# Swapping residues in a minibinder against a CopC domain-containing protein

The target was a CopC domain-containing protein from Pseudomonadota.

Target sequence: MKILHILAAAPVFLMSALPASAHTMIASSNIEEGAELAAAPEAFEFSFGKEVGLASLELETSEGEAIDLSFKRPQQMNEQFSVPLPALDTGSYVLKWRAVAKDGHVMQGEIDFTIAG

Starting binder sequence: SLPTRRKIEEFLEKVEGEEDPHTRAILKMRANQLLAALDRGESDEMVKIIAEFHLAVLKRDEPEAFEIFKGLFQ

The structures and binding effects described here, however believable, were computed rather than measured.

## F53->Y + V57->I

In silico, the affinity of the F53->Y + V57->I mutant improved over the starting design, the first reference. On binder helix 3, F53 had rested against target G53, L54, R73, M77 and V100. Tyrosine kept that footprint, reached target A55 and hydrogen-bonded to the backbone of target L54 and P74. A turn along, I57 kept target M77 and added K102, although binder D61 lost its salt bridge to that lysine.

The new hydroxyl plausibly anchored the ring, but neither swap was tested alone. Both were carried forward in the new reference.

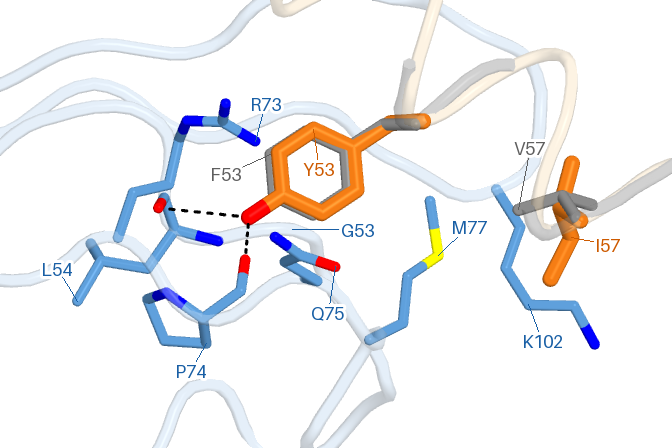
F53->Y + V57->I beside target L54, P74, M77 and K102, with old side chains gray, new ones orange and target residues blue. Throughout, dashed lines are the polar contacts of just the one model drawn; the text counts only contacts that most of the models share.

## R40->E

Given R40->E, the binder was expected to bind the target about as well as before. R40, on binder helix 2, had touched target V106 while sitting near the like charge of target R98. Glutamate found no lasting partner, and binder H54 lost touch with target G104. Relief from repulsion may have offset the lost contacts. The reference was unchanged.

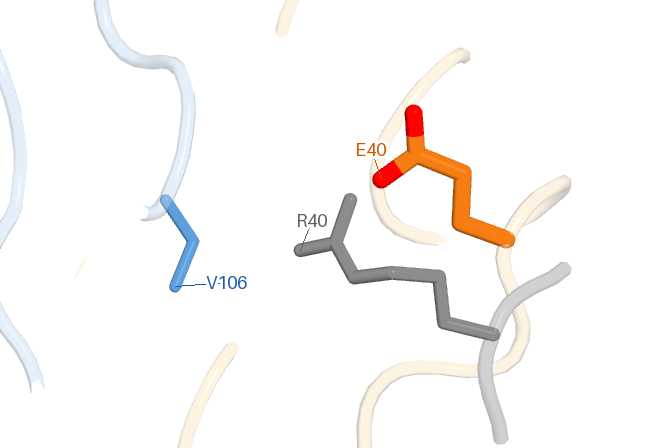
R40->E beside target V106.

## M29->H + R30->N + M46->Y

The predicted consequence of M29->H + R30->N + M46->Y was greatly weakened binding. On binder helix 2, H29 traded methionine's contact with target D103 for a hydrogen bond to its backbone. The shorter N30 lost arginine's hold on target D103 and the K102 backbone. On helix 3, Y46 kept target R98 but left A55. The losses apparently outweighed the new bond, though no single swap could be blamed.

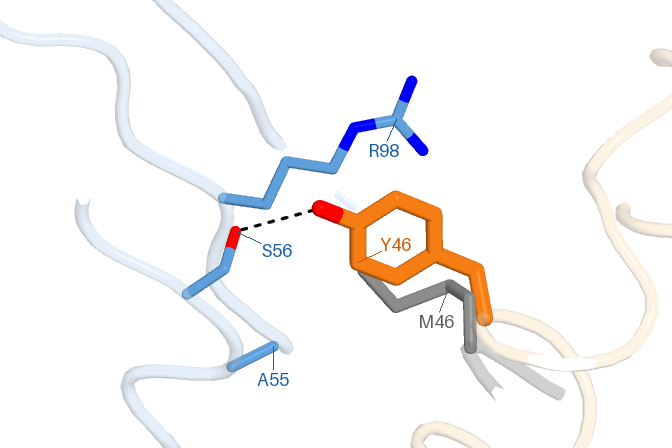
M46->Y beside target A55, S56 and R98.

## M46->E + Y53->L + D61->N

Put simply, M46->E + Y53->L + D61->N made the modelled binder stick far less tightly, and it could not be placed reliably on the target. These helix 3 swaps put a charge where methionine had met target A55 and R98, and removed tyrosine's ring and hydroxyl. Either seemed a likelier cause than changing binder D61, which had only grazed target K102.

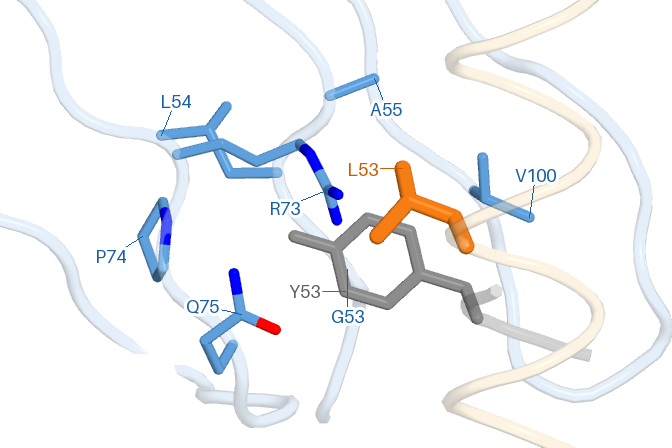
Y53->L beside target G53, L54, R73, P74 and V100.

## I49->Y + Y53->W + H54->Q

The computed affinity of the I49->Y + Y53->W + H54->Q mutant fell far below the reference, and its binding geometry was uncertain. On binder helix 3, I49 had leaned against target A55 and R73, while H54 had hydrogen-bonded to the target G104 backbone. Larger side chains at binder positions 49 and 53 may have crowded the site, and tryptophan also lacked tyrosine's hydroxyl.

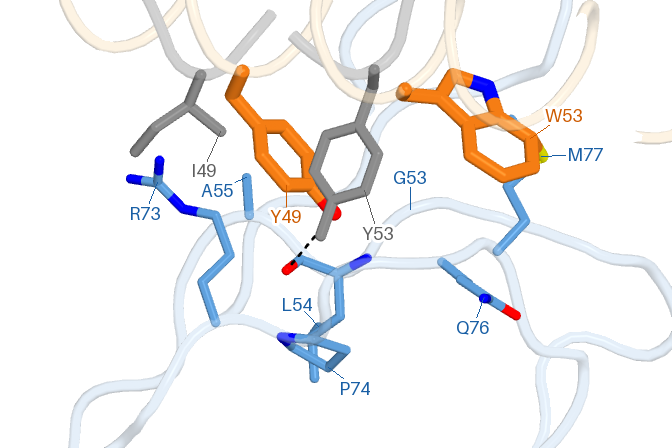
Y53->W + I49->Y beside target L54, A55, R73 and P74.

## M29->R + Y53->I

With M29->R + Y53->I, the binder was predicted to bind worse. Binder R29 only brushed target D103, despite their opposite charges. Binder I53 kept target G53 and V100 but lost the rest of tyrosine's contacts, including its hydrogen bonds, and the binder shifted on the target. The ring may therefore have helped set the binder's position.

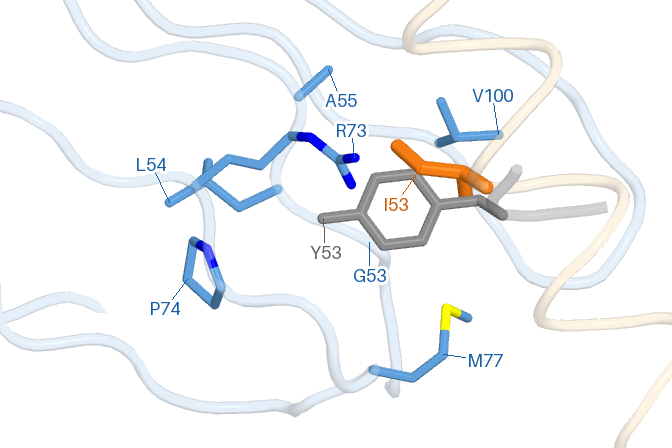
Y53->I beside target G53, L54, P74 and V100.

## R30->N + M46->D + Y53->V

The computed result of R30->N + M46->D + Y53->V was much weaker binding, with no trustworthy structure of the complex. Each swap shortened a side chain that had reached the target: R30 to target K102 and D103, M46 to target A55 and R98, and Y53 to the patch around target L54. Lost reach was a reasonable explanation, but the separate effects were unknown.

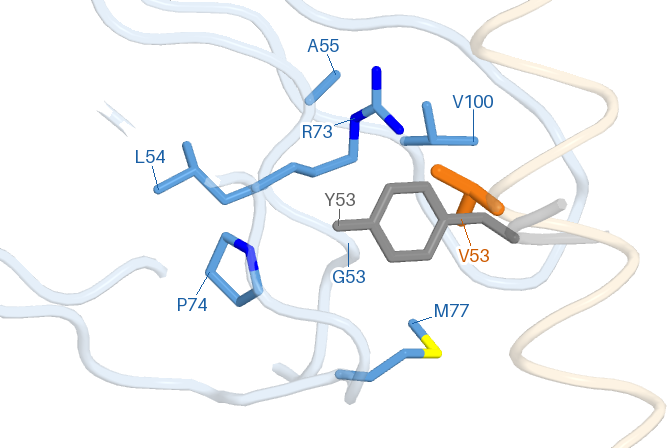
Y53->V beside target G53, L54, M77 and V100.

## R30->E + R40->M

In short, R30->E + R40->M loosened the binder's predicted grip. Neither new helix 2 residue held a steady contact. Binder R30 had donated a hydrogen bond to the target K102 backbone; glutamate could not, and target D103 may have repelled it. Since losing binder R40 had been tolerated earlier, position 30 was the stronger suspect.

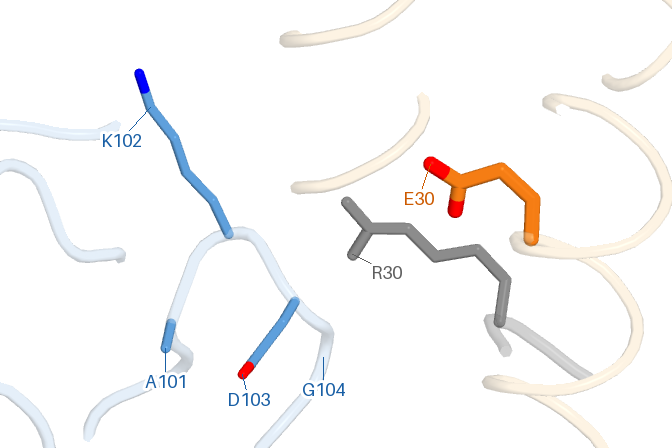
R30->E beside target K102, D103 and G104.

## I49->N + D61->L

In silico, the I49->N + D61->L mutant's affinity declined relative to the reference. Binder N49 stayed against target R73 and hydrogen-bonded to it and to the target A55 backbone. Binder Y53 also gained a bond to that arginine, while L61 lost a faint contact with target K102. Polar groups must shed water to pair up, so the new bonds may not have repaid the loss of isoleucine's nonpolar contact.

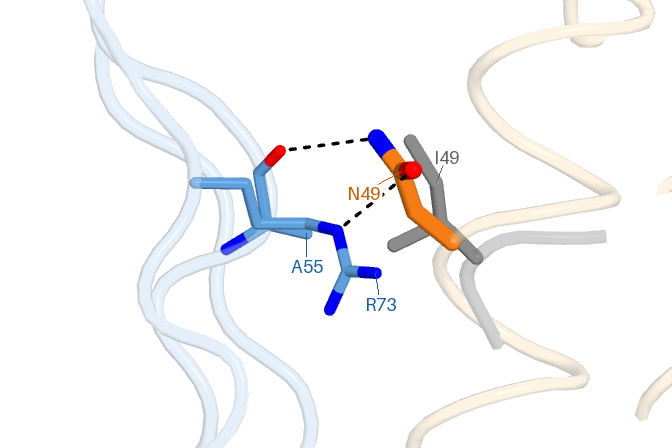
I49->N beside target A55 and R73.

## E42->S

Given E42->S, the binder was expected to bind worse. E42, in the loop between binder helices 2 and 3, had formed a salt bridge with target R98. The short, neutral serine made no lasting contact, suggesting that the charge pair helped this reference.

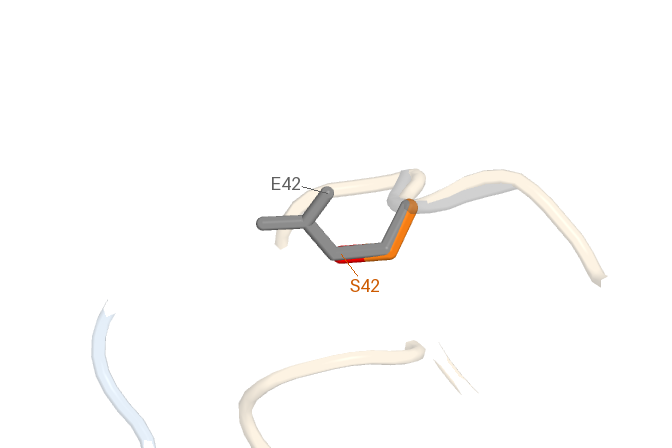
E42->S, with the old binder laid onto the new pose and no target residue close enough to draw.

## R60->Y

The predicted consequence of R60->Y was sharply weakened binding, with no dependable placement on the target. R60, on binder helix 3, had formed a salt bridge with target E51 while lying near the positive target K102. Tyrosine removed both attraction and repulsion, and the attraction apparently mattered more, though the ring may also have fitted poorly.

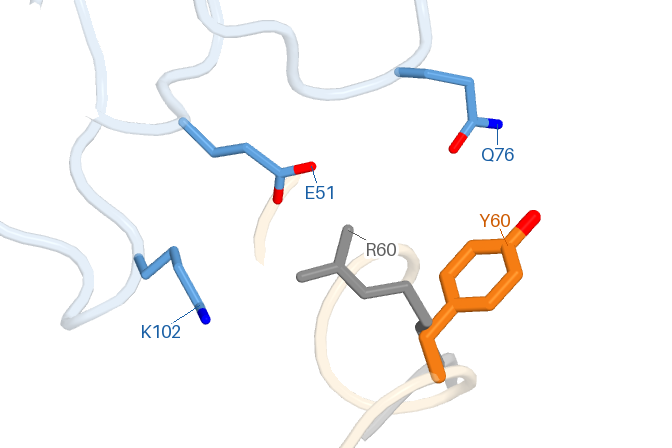
R60->Y laid onto the earlier design's pose, beside target E51, Q76 and K102.

## Y53->R

Put simply, Y53->R made the modelled binder stick far less tightly and left its position unresolved. Arginine replaced a broad aromatic face with a flexible, charged chain. That probably suited neither the nonpolar target M77 and V100 nor the positive target R73.

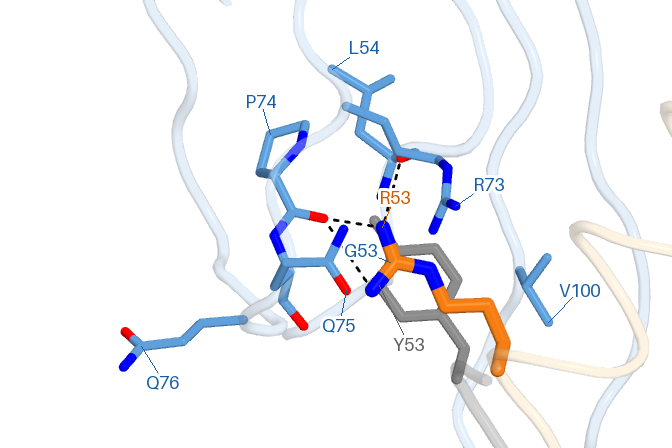
Y53->R beside target L54, R73, P74 and V100.

## Y53->P

The Y53->P mutant's computed affinity dropped steeply from the reference, again without a credible bound structure. Proline could not supply tyrosine's reach or hydroxyl. Lacking a backbone amide hydrogen, it may also have distorted binder helix 3.

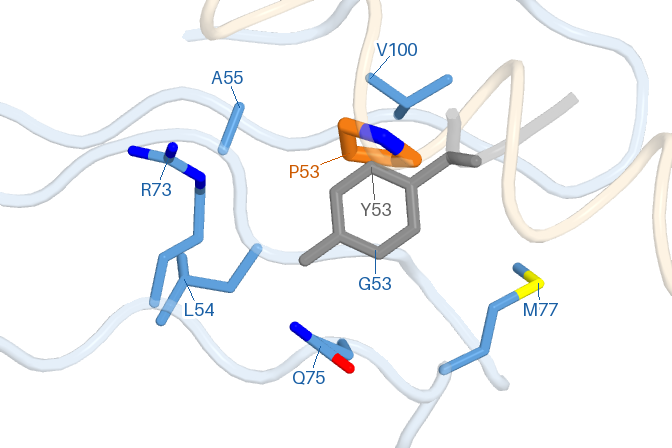
Y53->P beside target G53, L54, M77 and V100.

## I57->R

With I57->R, the binder was predicted to bind far better. Arginine kept isoleucine's contacts with target M77 and K102 and added a hydrogen bond to that lysine's backbone. Its long stem and polar tip plausibly let it do both jobs.

The surrounding interface also rearranged. Binder R40 gained target H105 and a bond to the G104 backbone, while binder E42 exchanged its target R98 salt bridge for contact with V106. Binder R30 lost its bond to target K102, and binder I50 left target V106, so the effect was not purely local. This mutant became the reference.

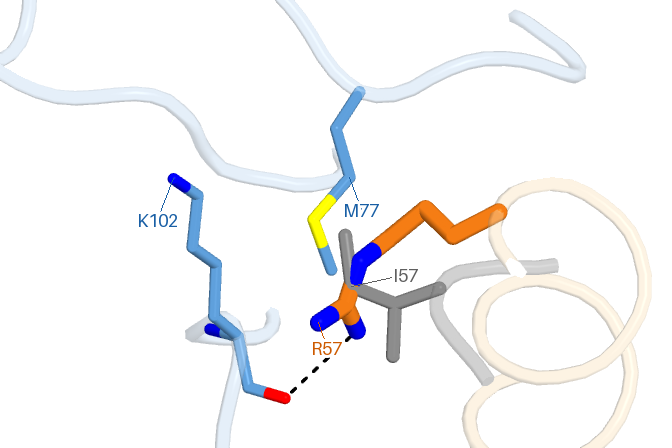
I57->R beside target M77 and K102.

## I49->Y

The computed result of I49->Y was much weaker binding. Tyrosine touched target A55 and R73, just as isoleucine had. Binder R57 traded its bond to the target K102 backbone for a salt bridge with target E51, while binder R30 and H54 gained bonds to that backbone. These contacts did not explain so large a drop.

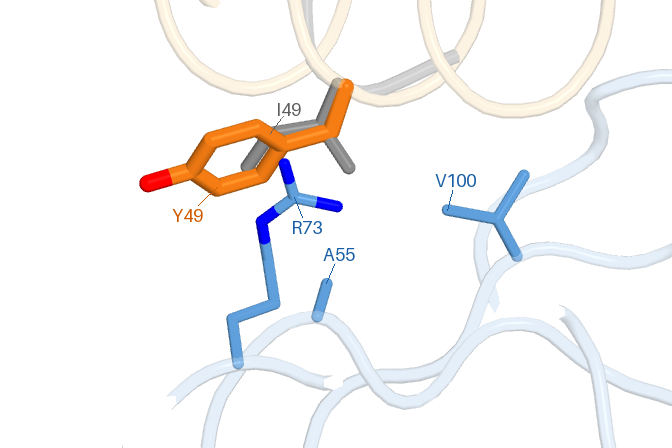
I49->Y beside target A55, R73 and V100.

## I49->D

In short, I49->D greatly loosened the predicted grip, and no reliable complex emerged. Aspartate might have paired with target R73, but it lacked the nonpolar surface that isoleucine had offered that residue and target A55. Together with the asparagine and tyrosine mutants, this suggested a preference for a medium-sized aliphatic side chain.

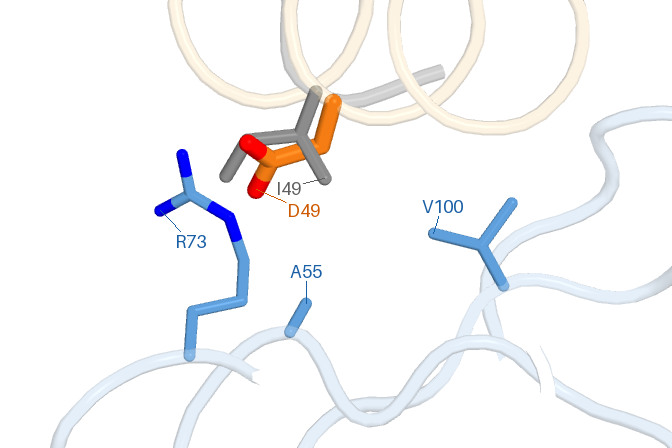
I49->D laid onto the earlier design's pose, beside target A55, R73 and V100.

## H54->F + A56->S + R57->D

In silico, the H54->F + A56->S + R57->D mutant's affinity improved over the reference. On binder helix 3, H54 and A56 had only skimmed the target. Now F54 lay against target D103 and G104, and S56 hydrogen-bonded to the target Q75 backbone. Binder D57 gave up arginine's contacts for a salt bridge with target K102, despite the nearby negative target E51.

Elsewhere, binder R30 regained its bond to the target K102 backbone, binder R60 came near that lysine's charge, and binder I49 left target A55. Credit could not be divided among the swaps, and all three entered the new reference.

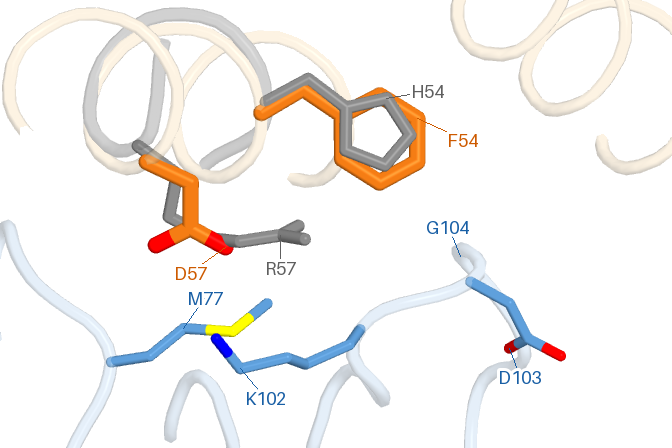
R57->D + H54->F beside target M77, K102, D103 and G104.

## F54->I

Given F54->I, the binder was expected to bind worse. Isoleucine lost the ring's contacts with target D103 and G104. Binder I50 also left that glycine, although binder I49 recovered target A55. A flat ring probably covered the exposed backbone around glycine better than a shorter, branched side chain could.

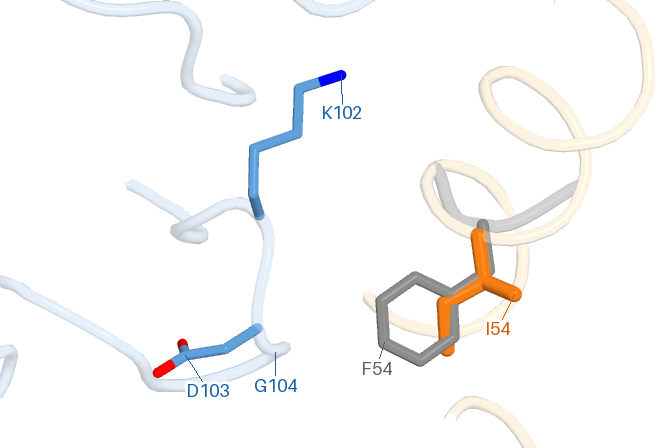
F54->I beside target K102, D103 and G104.

## The resulting design and the target's preferences

The best design carried F53->Y + H54->F + A56->S + V57->D. It was predicted to bind far better than the start, with a confidently modelled interface.

Final binder sequence: SLPTRRKIEEFLEKVEGEEDPHTRAILKMRANQLLAALDRGESDEMVKIIAEYFLSDLKRDEPEAFEIFKGLFQ

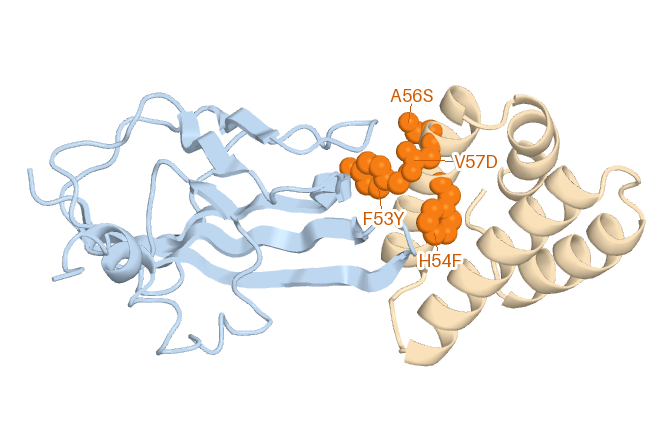
The whole final complex, with the target pale blue, the binder pale orange and side chains that differ from the start as orange spheres.

The predictions favored an interface carried by binder helix 3 and centred on tyrosine at 53, whose ring met target M77 and V100 while its hydroxyl bonded to the backbone. Around it they favored isoleucine at binder position 49, phenylalanine at 54, and arginine at 60 opposite target E51. Binder position 57 had more than one way to engage target K102: arginine to its backbone or, alongside F54 and S56, aspartate to its charge.

Keeping binder E42 was also favored, though it was tested only before its contacts changed. Support for binder R30 and M46 came only from combined swaps, and the salt bridge from binder E52 to target R73 went untested. The predictions argued against replacing binder Y53 with aliphatic, charged or proline residues, putting bulky or polar groups at 49, and trading the charge at 60 for a ring. Extra hydrogen bonds alone did not guarantee better predicted binding.